Eighteen Problems in Nanobody Design

The target is a GAD-like domain-containing protein from uncultured Oscillibacter sp.

Target sequence, possibly a single domain: MDLFQSFQRECPAPAALCGKYASVLPPELLNVWRGYGFGTLLDGCLKIINPDEYQDLLWDTYALGDSAIPVFATAFAGLLTWEKGRYLRFVNYQSGTFEDVCAGLKFFWCDLADGVFNDRFLELAQYREAVQTLGPLDFDECFG

Starting nanobody, numbered sequentially along the chain: EVQLVESGGGLVQAGGSLRLSCVASGITLKGHLNAWYRQPPGNERDWVATIVKDNIDYADSVKGRFTVSRDNAKNTLYLQMNSLEPEDTATYYCWDLQEQIWGQGTLVTVSS

Here is the predicted structure of the unmutated complex.
Amino acid sequence: MDLFQSFQRECPAPAALCGKYASVLPPELLNVWRGYGFGTLLDGCLKIINPDEYQDLLWDTYALGDSAIPVFATAFAGLLTWEKGRYLRFVNYQSGTFEDVCAGLKFFWCDLADGVFNDRFLELAQYREAVQTLGPLDFDECFG
Amino acid sequence: EVQLVESGGGLVQAGGSLRLSCVASGITLKGHLNAWYRQPPGNERDWVATIVKDNIDYADSVKGRFTVSRDNAKNTLYLQMNSLEPEDTATYYCWDLQEQIWGQGTLVTVSS
């Protein structure tokens, strides 16, 4: 599956913002920001987000979060954070838990395309049922 | 089997021009996000430019001097470099997001 064929851009990533994160985020993610911007994948199930818009929430709610950078959001009020320059973690606000997702981003995009995460942090089947019942989300919404 | 191969590097005088090519095999570049990076001697790899569909973006240091293009029929990404400066000396790499692969690099040396 070509993940980015279904990408829907909400807004471009400003050059200043890309510069702010250039030394701390993986180059692959910054290229996604530069080329695609912030927006949605998987018909809205996963969002590529501006960390500045979510950083205060993360710091207020996530005890390990002073070095964590929120880079993705899920349709069910979860965040994926880039931790210690090394790995992604899923912060699950519905259950009050977290779990490590993967080291680096090298395999993240392939695994996402292959459905590895569909019944983990994405809950893709539940997402699709919710969209059929309640309608699609705007970029700043989630199912609760 | 999937490869990106850069070519067109070489020695050029300051103020000169070069055109780099990145030929893809085993994949089709149409619709992909591609990028150019460069690695100056003894330094980290720096972003140069990104292209996807109609969206092209450049690092500030190369705006107005470098142009990215892609010829989908030839499955080839290009970097046209004009008004070259000694600071542009680097190994230049192409990148494909969808396959997450780099090319081997091509060396550009700009002499003063």

Every structure and effect here comes from computed predictions of the interface, not from measurement.

Problem: The binder's Thr50, in CDR2, hydrogen-bonds to the target's Asn31. Would Thr50Pro be predicted to mature affinity?

Solution: No, predicted affinity erodes, and the variant cannot be placed reliably. Proline has no hydroxyl for that bond and may also strain the backbone. The starting design remains the baseline, the best so far, on which each trial builds.

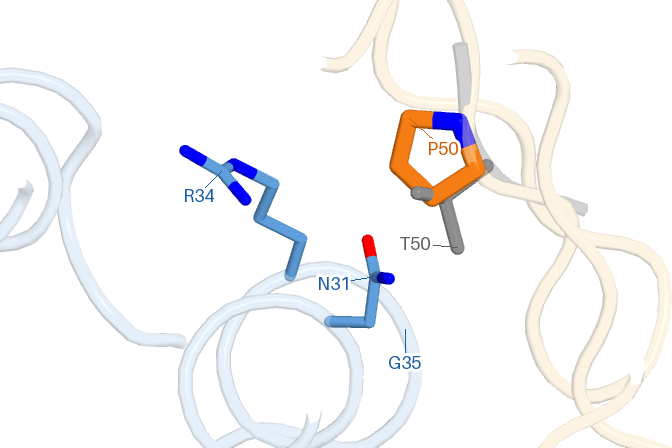
Thr50Pro overlaid on the baseline pose near Asn31, Arg34 and Gly35, with the old side chain gray, the new one orange and target residues blue. Throughout, dashed lines are the polar contacts of just the one model drawn; some don't hold up in repeat predictions, and the text doesn't count them.

Problem: The binder's Leu33, in CDR1, rests against the target's Asn31, Gly35 and Tyr36. How does Leu33Gln stack up against the baseline?

Solution: Behind it in predicted binding, with no dependable pose. A polar amide is probably a poor substitute for leucine's hydrocarbon against this helical surface.

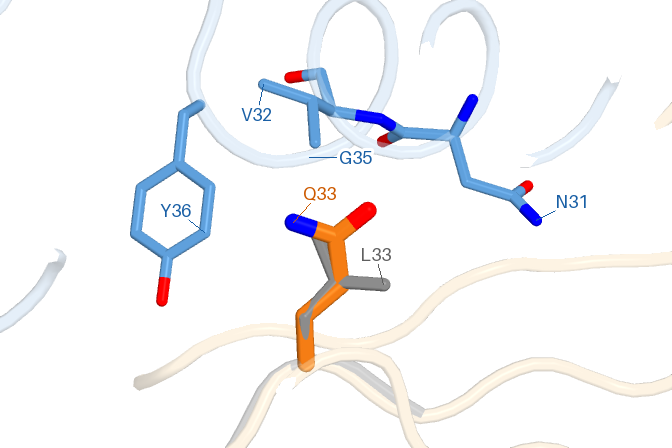
Leu33Gln overlaid on the baseline pose near the target's Asn31, Val32, Gly35 and Tyr36.

Problem: The binder's Val52, in CDR2, lies against the target's Gly35 and Tyr36. What consequence does Val52Ile have for binding?

Solution: Binding is predicted to weaken, and the arrangement becomes uncertain. Glycine lets a partner come close to the backbone, so there may be no room for an extra carbon.

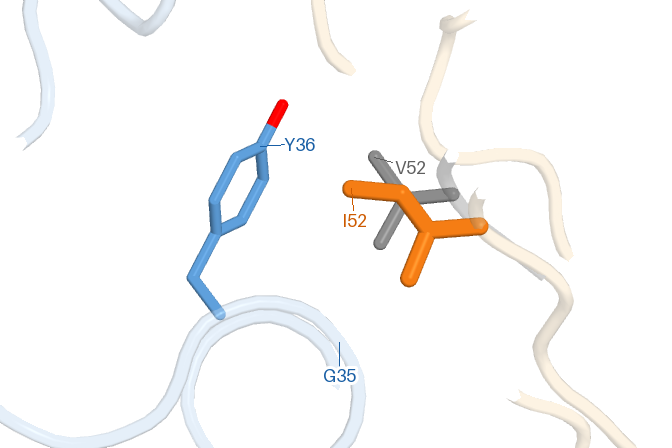
Val52Ile beside the target's Gly35 and Tyr36.

Problem: The binder's Trp95, in CDR3, leans on the target's Glu28. Is Trp95Ser worth making?

Solution: Probably not; binding is predicted to fall. No trustworthy pose emerges. Tiny serine presumably cannot replace the broad surface that the ring offers to the glutamate's side chain.

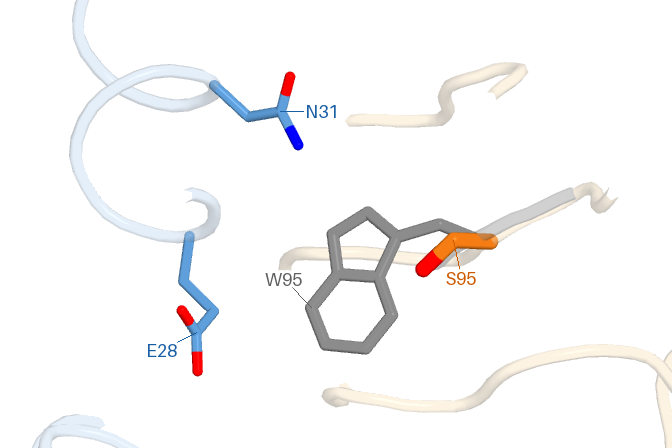
Trp95Ser overlaid on the baseline pose near the target's Glu28 and Asn31.

Problem: Return to the binder's Thr50 and its hydrogen bond with the target's Asn31. Would Thr50Arg count as affinity-maturing?

Solution: No, modelled affinity declines, and the placement is unreliable. Arginine can donate hydrogen bonds, but it is likely too long to mimic threonine, and it brings positive charge near the target's Arg34.

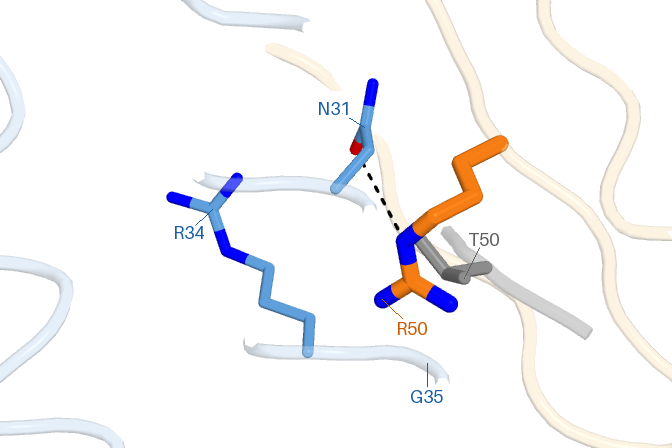
Thr50Arg beside the target's Asn31, Arg34 and Gly35.

Problem: The binder's Leu97, in CDR3, nestles against the target's Phe4 and Val32. Where does Leu97Phe stand relative to the baseline?

Solution: Ahead of it in predicted binding. Phenylalanine keeps both contacts and also reaches the target's Glu28 and Trp109. The larger ring seems to fill this mostly hydrophobic patch more completely. The swap joins the baseline.

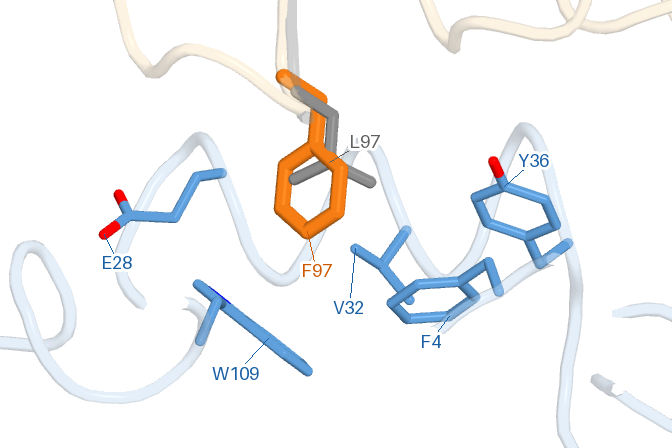
Leu97Phe among the target's Phe4, Glu28, Val32, Tyr36 and Trp109.

Problem: The binder's Leu33 now touches the target's Asn31 and Tyr36. What does Leu33Met do to binding?

Solution: Computed binding becomes weaker. Yet methionine adds the target's Val32 and Gly35 to its contacts, while the binder's Phe97 meets Tyr36 and its Gln100 hydrogen-bonds to Glu28. These gains do not explain the loss; perhaps a flexible chain costs more to hold still.

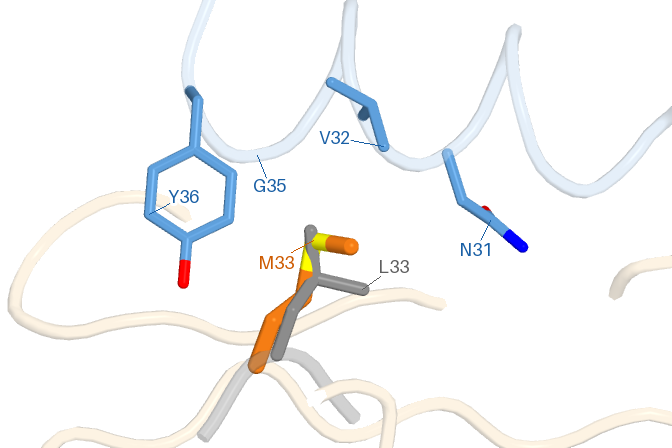
Leu33Met beside the target's Asn31, Val32, Gly35 and Tyr36.

Problem: Stay with the binder's Leu33, against the target's Asn31 and Tyr36. Is Leu33Val worthwhile?

Solution: Probably not; a steep fall in binding is predicted, with no credible pose. Valine is shorter and branches next to the backbone, so it may not reach the helix. With glutamine and methionine also behind, leucine's particular shape appears to matter.

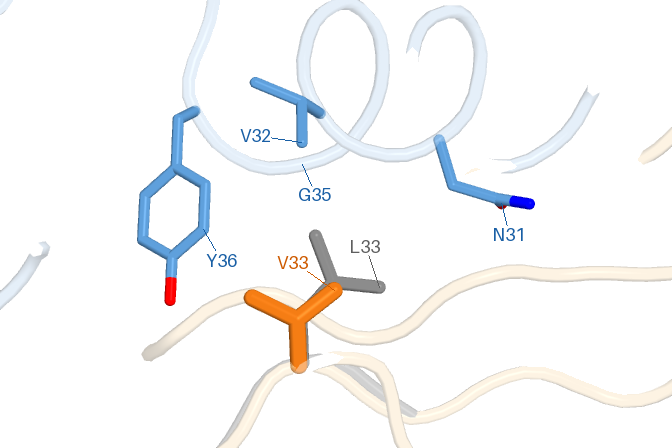
Leu33Val overlaid on the baseline pose near the target's Asn31, Val32, Gly35 and Tyr36.

Problem: The binder's Gln100, in CDR3, only grazes the target's Glu28, Lys106 and Trp109. Would Gln100Asn be expected to mature affinity?

Solution: No, predicted affinity stays about flat. The shorter amide brushes Lys106 alone, and the binder's Thr50 picks up the target's Arg34. Such faint contacts probably contribute little, and the baseline keeps glutamine.

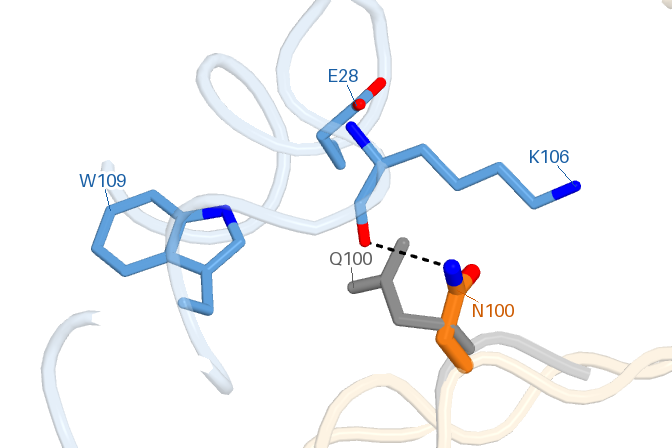
Gln100Asn near the target's Glu28, Lys106 and Trp109.

Problem: The binder's Thr50 still hydrogen-bonds to the target's Asn31. How does Thr50Ala compare with the baseline?

Solution: Far behind it in predicted binding, and without a settled pose. Alanine is too small to crowd anything, which points to the lost hydroxyl. Proline and arginine lack it too, suggesting that this site needs a short hydrogen-bonding side chain.

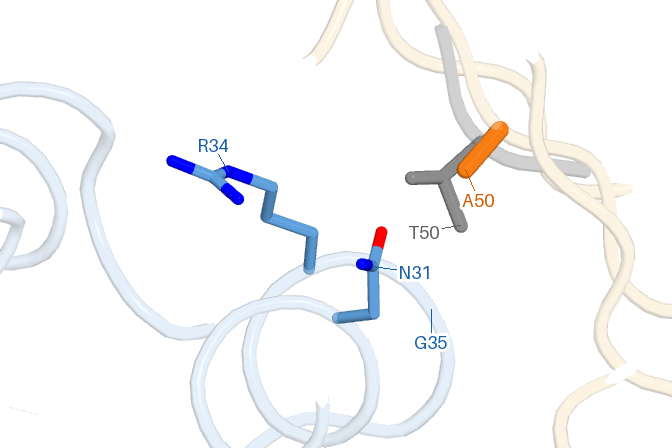
Thr50Ala overlaid on the baseline pose near the target's Asn31, Arg34 and Gly35.

Problem: The binder's Phe97 contacts the target's Phe4, Glu28, Val32 and Trp109. What follows for binding from Phe97Val?

Solution: Binding is predicted to become much weaker, and the complex cannot be modelled with confidence. Valine is hydrophobic but smaller even than the original leucine, so it likely leaves the patch underfilled.

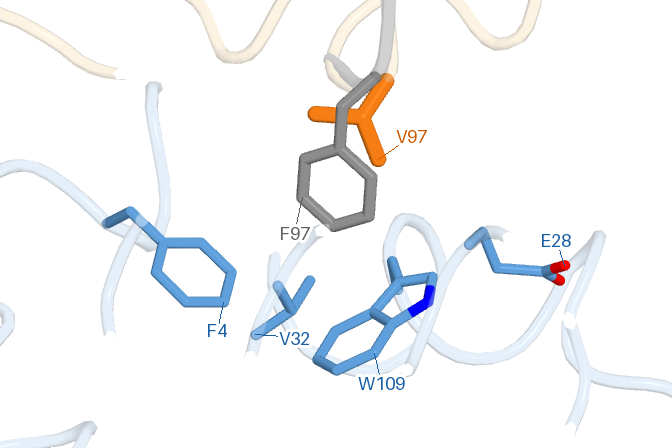
Phe97Val overlaid on the baseline pose near the target's Phe4, Glu28, Val32 and Trp109.

Problem: Take the binder's Phe97 again, with the same target neighbours. Is Phe97Tyr worth a try?

Solution: Probably not; binding is predicted to drop sharply, and the pose is in doubt. The only addition is a hydroxyl, which may clash or be buried without a partner. Being aromatic is apparently not enough.

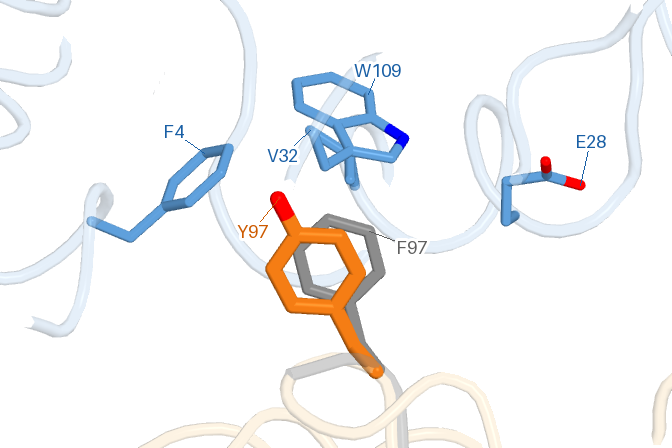
Phe97Tyr overlaid on the baseline pose near the target's Phe4, Glu28, Val32 and Trp109.

Problem: The binder's Gly31, in CDR1, makes glancing contact with the target's Asp2 and Tyr36. Would Gly31Pro be an affinity-maturing swap?

Solution: No, computed affinity hardly moves. Proline skims the same two residues. The loop seems to tolerate a stiffer backbone without profiting from it, and glycine stays.

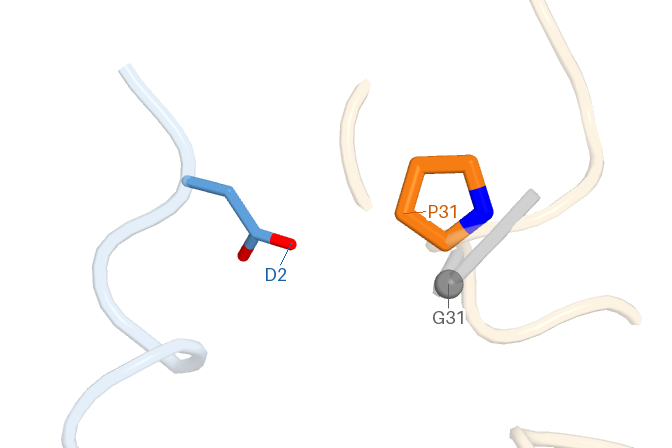
Gly31Pro near the target's Asp2.

Problem: The binder's Lys53, in CDR2, has no lasting contact with the target. How does Lys53Asn measure up to the baseline?

Solution: Roughly level in predicted binding. Asparagine finds no steady partner either, so the charge here probably matters little. The baseline is unchanged.

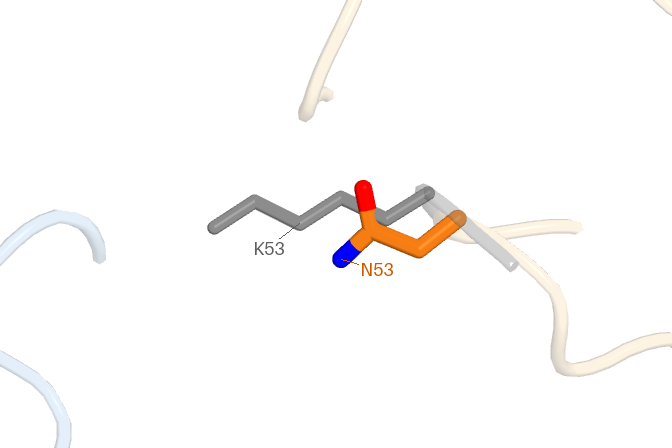
Lys53Asn, with no target residue close enough to draw.

Problem: The binder's Ala35, in CDR1, just brushes the target's Asn31. What effect does Ala35Val have on binding?

Solution: Predicted binding becomes stronger. Valine presses against Asn31, a contact the binder's Trp95 gives up, and the binder's Thr50 gains contact with the target's Arg34. Two extra methyl groups plausibly close a small gap. This swap is carried forward.

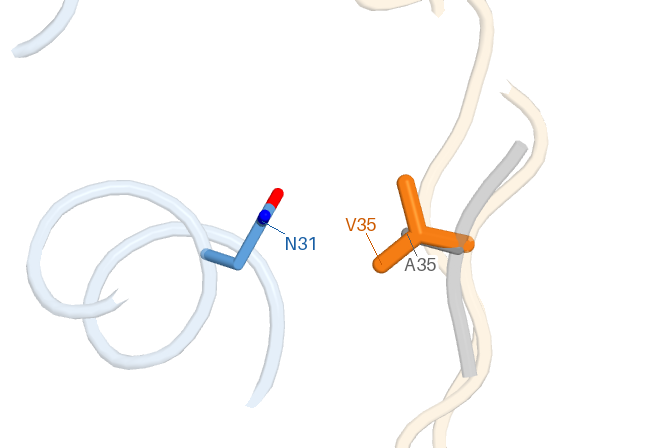
Ala35Val beside the target's Asn31.

Problem: The binder's Trp95 continues to lie against the target's Glu28. Would Trp95Ile pay off?

Solution: Probably not; a large loss of binding is predicted, with no reliable placement. Since polar serine and hydrophobic isoleucine both fall short, the site likely depends on the size and flatness of tryptophan's ring.

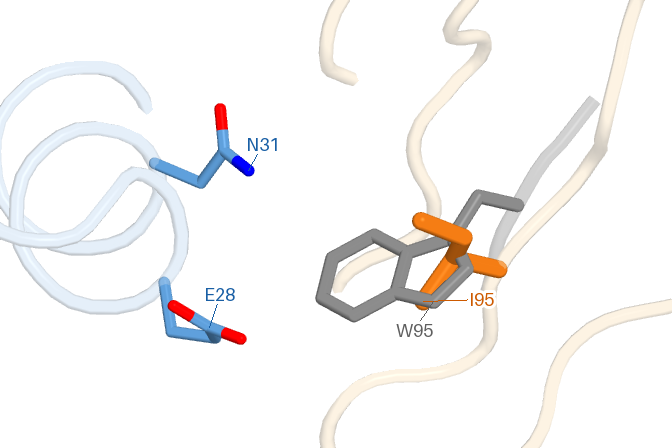
Trp95Ile overlaid on the baseline pose near the target's Glu28 and Asn31.

Problem: The binder's Phe97 still meets the target's Phe4, Glu28, Val32 and Trp109. With Val35 in the binder, would the reversal Phe97Leu mature affinity?

Solution: No, predicted affinity erodes. Leucine holds Phe4 and Val32 but loses Glu28 and Trp109. This mirrors the earlier gain and supports the idea that the ring's reach is what helps. Phenylalanine stays.

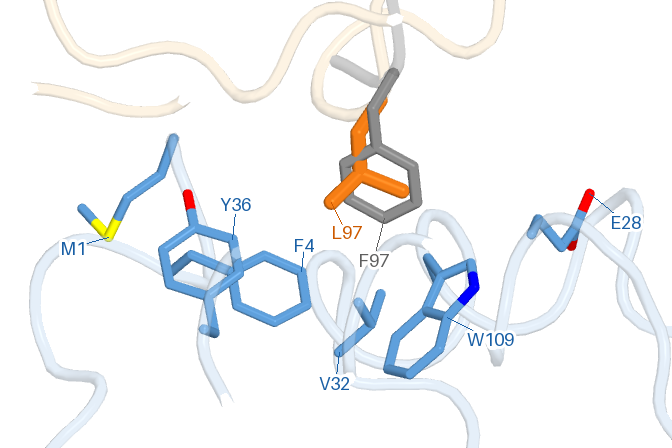
Phe97Leu among the target's Met1, Phe4, Glu28, Val32, Tyr36 and Trp109.

Problem: The binder's Asp57, in CDR2, makes only slight contact with the target's Arg34. How does Asp57Gln fare against the baseline?

Solution: Ahead of it in predicted binding. The longer glutamine lies against Arg34. Giving up a negative charge beside arginine looks costly, but the aspartate was scarcely engaged, so reach may count for more here. The swap is kept.

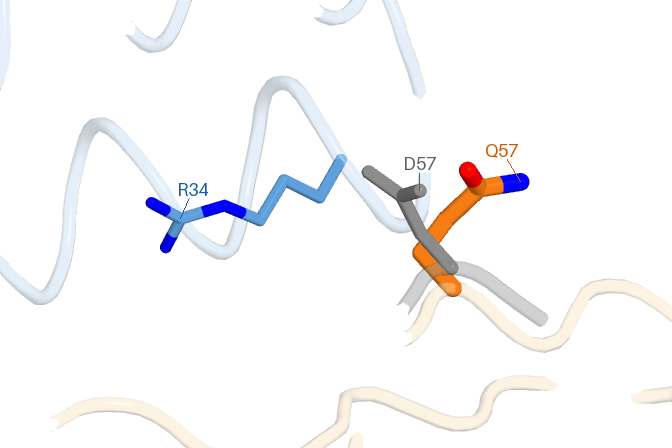
Asp57Gln beside the target's Arg34.

The best design overall combines Ala35Val, Asp57Gln and Leu97Phe. It is predicted to bind far better than the start, though its modelled interface is only moderately certain.

Final sequence: EVQLVESGGGLVQAGGSLRLSCVASGITLKGHLNVWYRQPPGNERDWVATIVKDNIQYADSVKGRFTVSRDNAKNTLYLQMNSLEPEDTATYYCWDFQEQIWGQGTLVTVSS

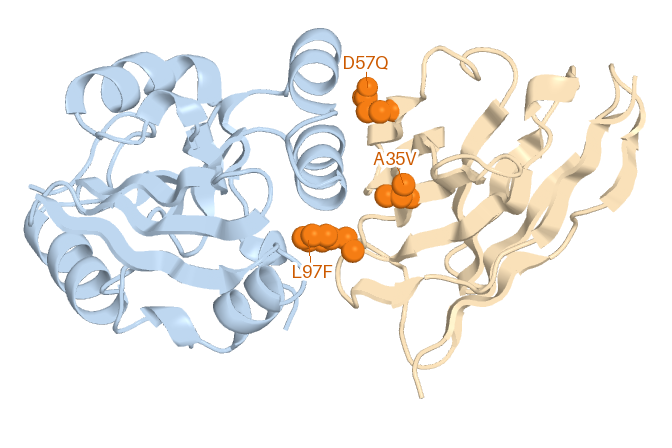
The whole final complex, with the target pale blue, the binder pale orange and the side chains that differ from the start as orange spheres.

What does this target want from a binder? The predictions favor a close fit along its helical stretch from Glu28 to Tyr36. The target's Asn31 is the hub, hydrogen-bonded by the binder's Thr50 and framework residues Tyr37 and Trp47, and flanked by the binder's Leu33 and Val35. Position 50 seems to need its short hydroxyl side chain, 33 the shape of leucine, and 35 a little more bulk than alanine.

At binder position 97, the predictions favor a large, nonpolar ring, which finally contacts the target's Phe4, Val32, Tyr36 and Trp109. They also favor tryptophan at 95 against Glu28, compact valine at 52 against Gly35 and Tyr36, and glutamine at 57 to reach Arg34. The binder's Asn55 hydrogen-bonds to the backbone of the target's Arg34 and Gly35, and its Gln98 to Asp2 and Tyr36, though neither binder position was varied.

The predictions argue against shrinking binder positions 33, 95 or 97, enlarging 52, removing the hydroxyl at 50 or adding one at 97. The swaps tried at the peripheral positions 31, 53 and 100 make little predicted difference.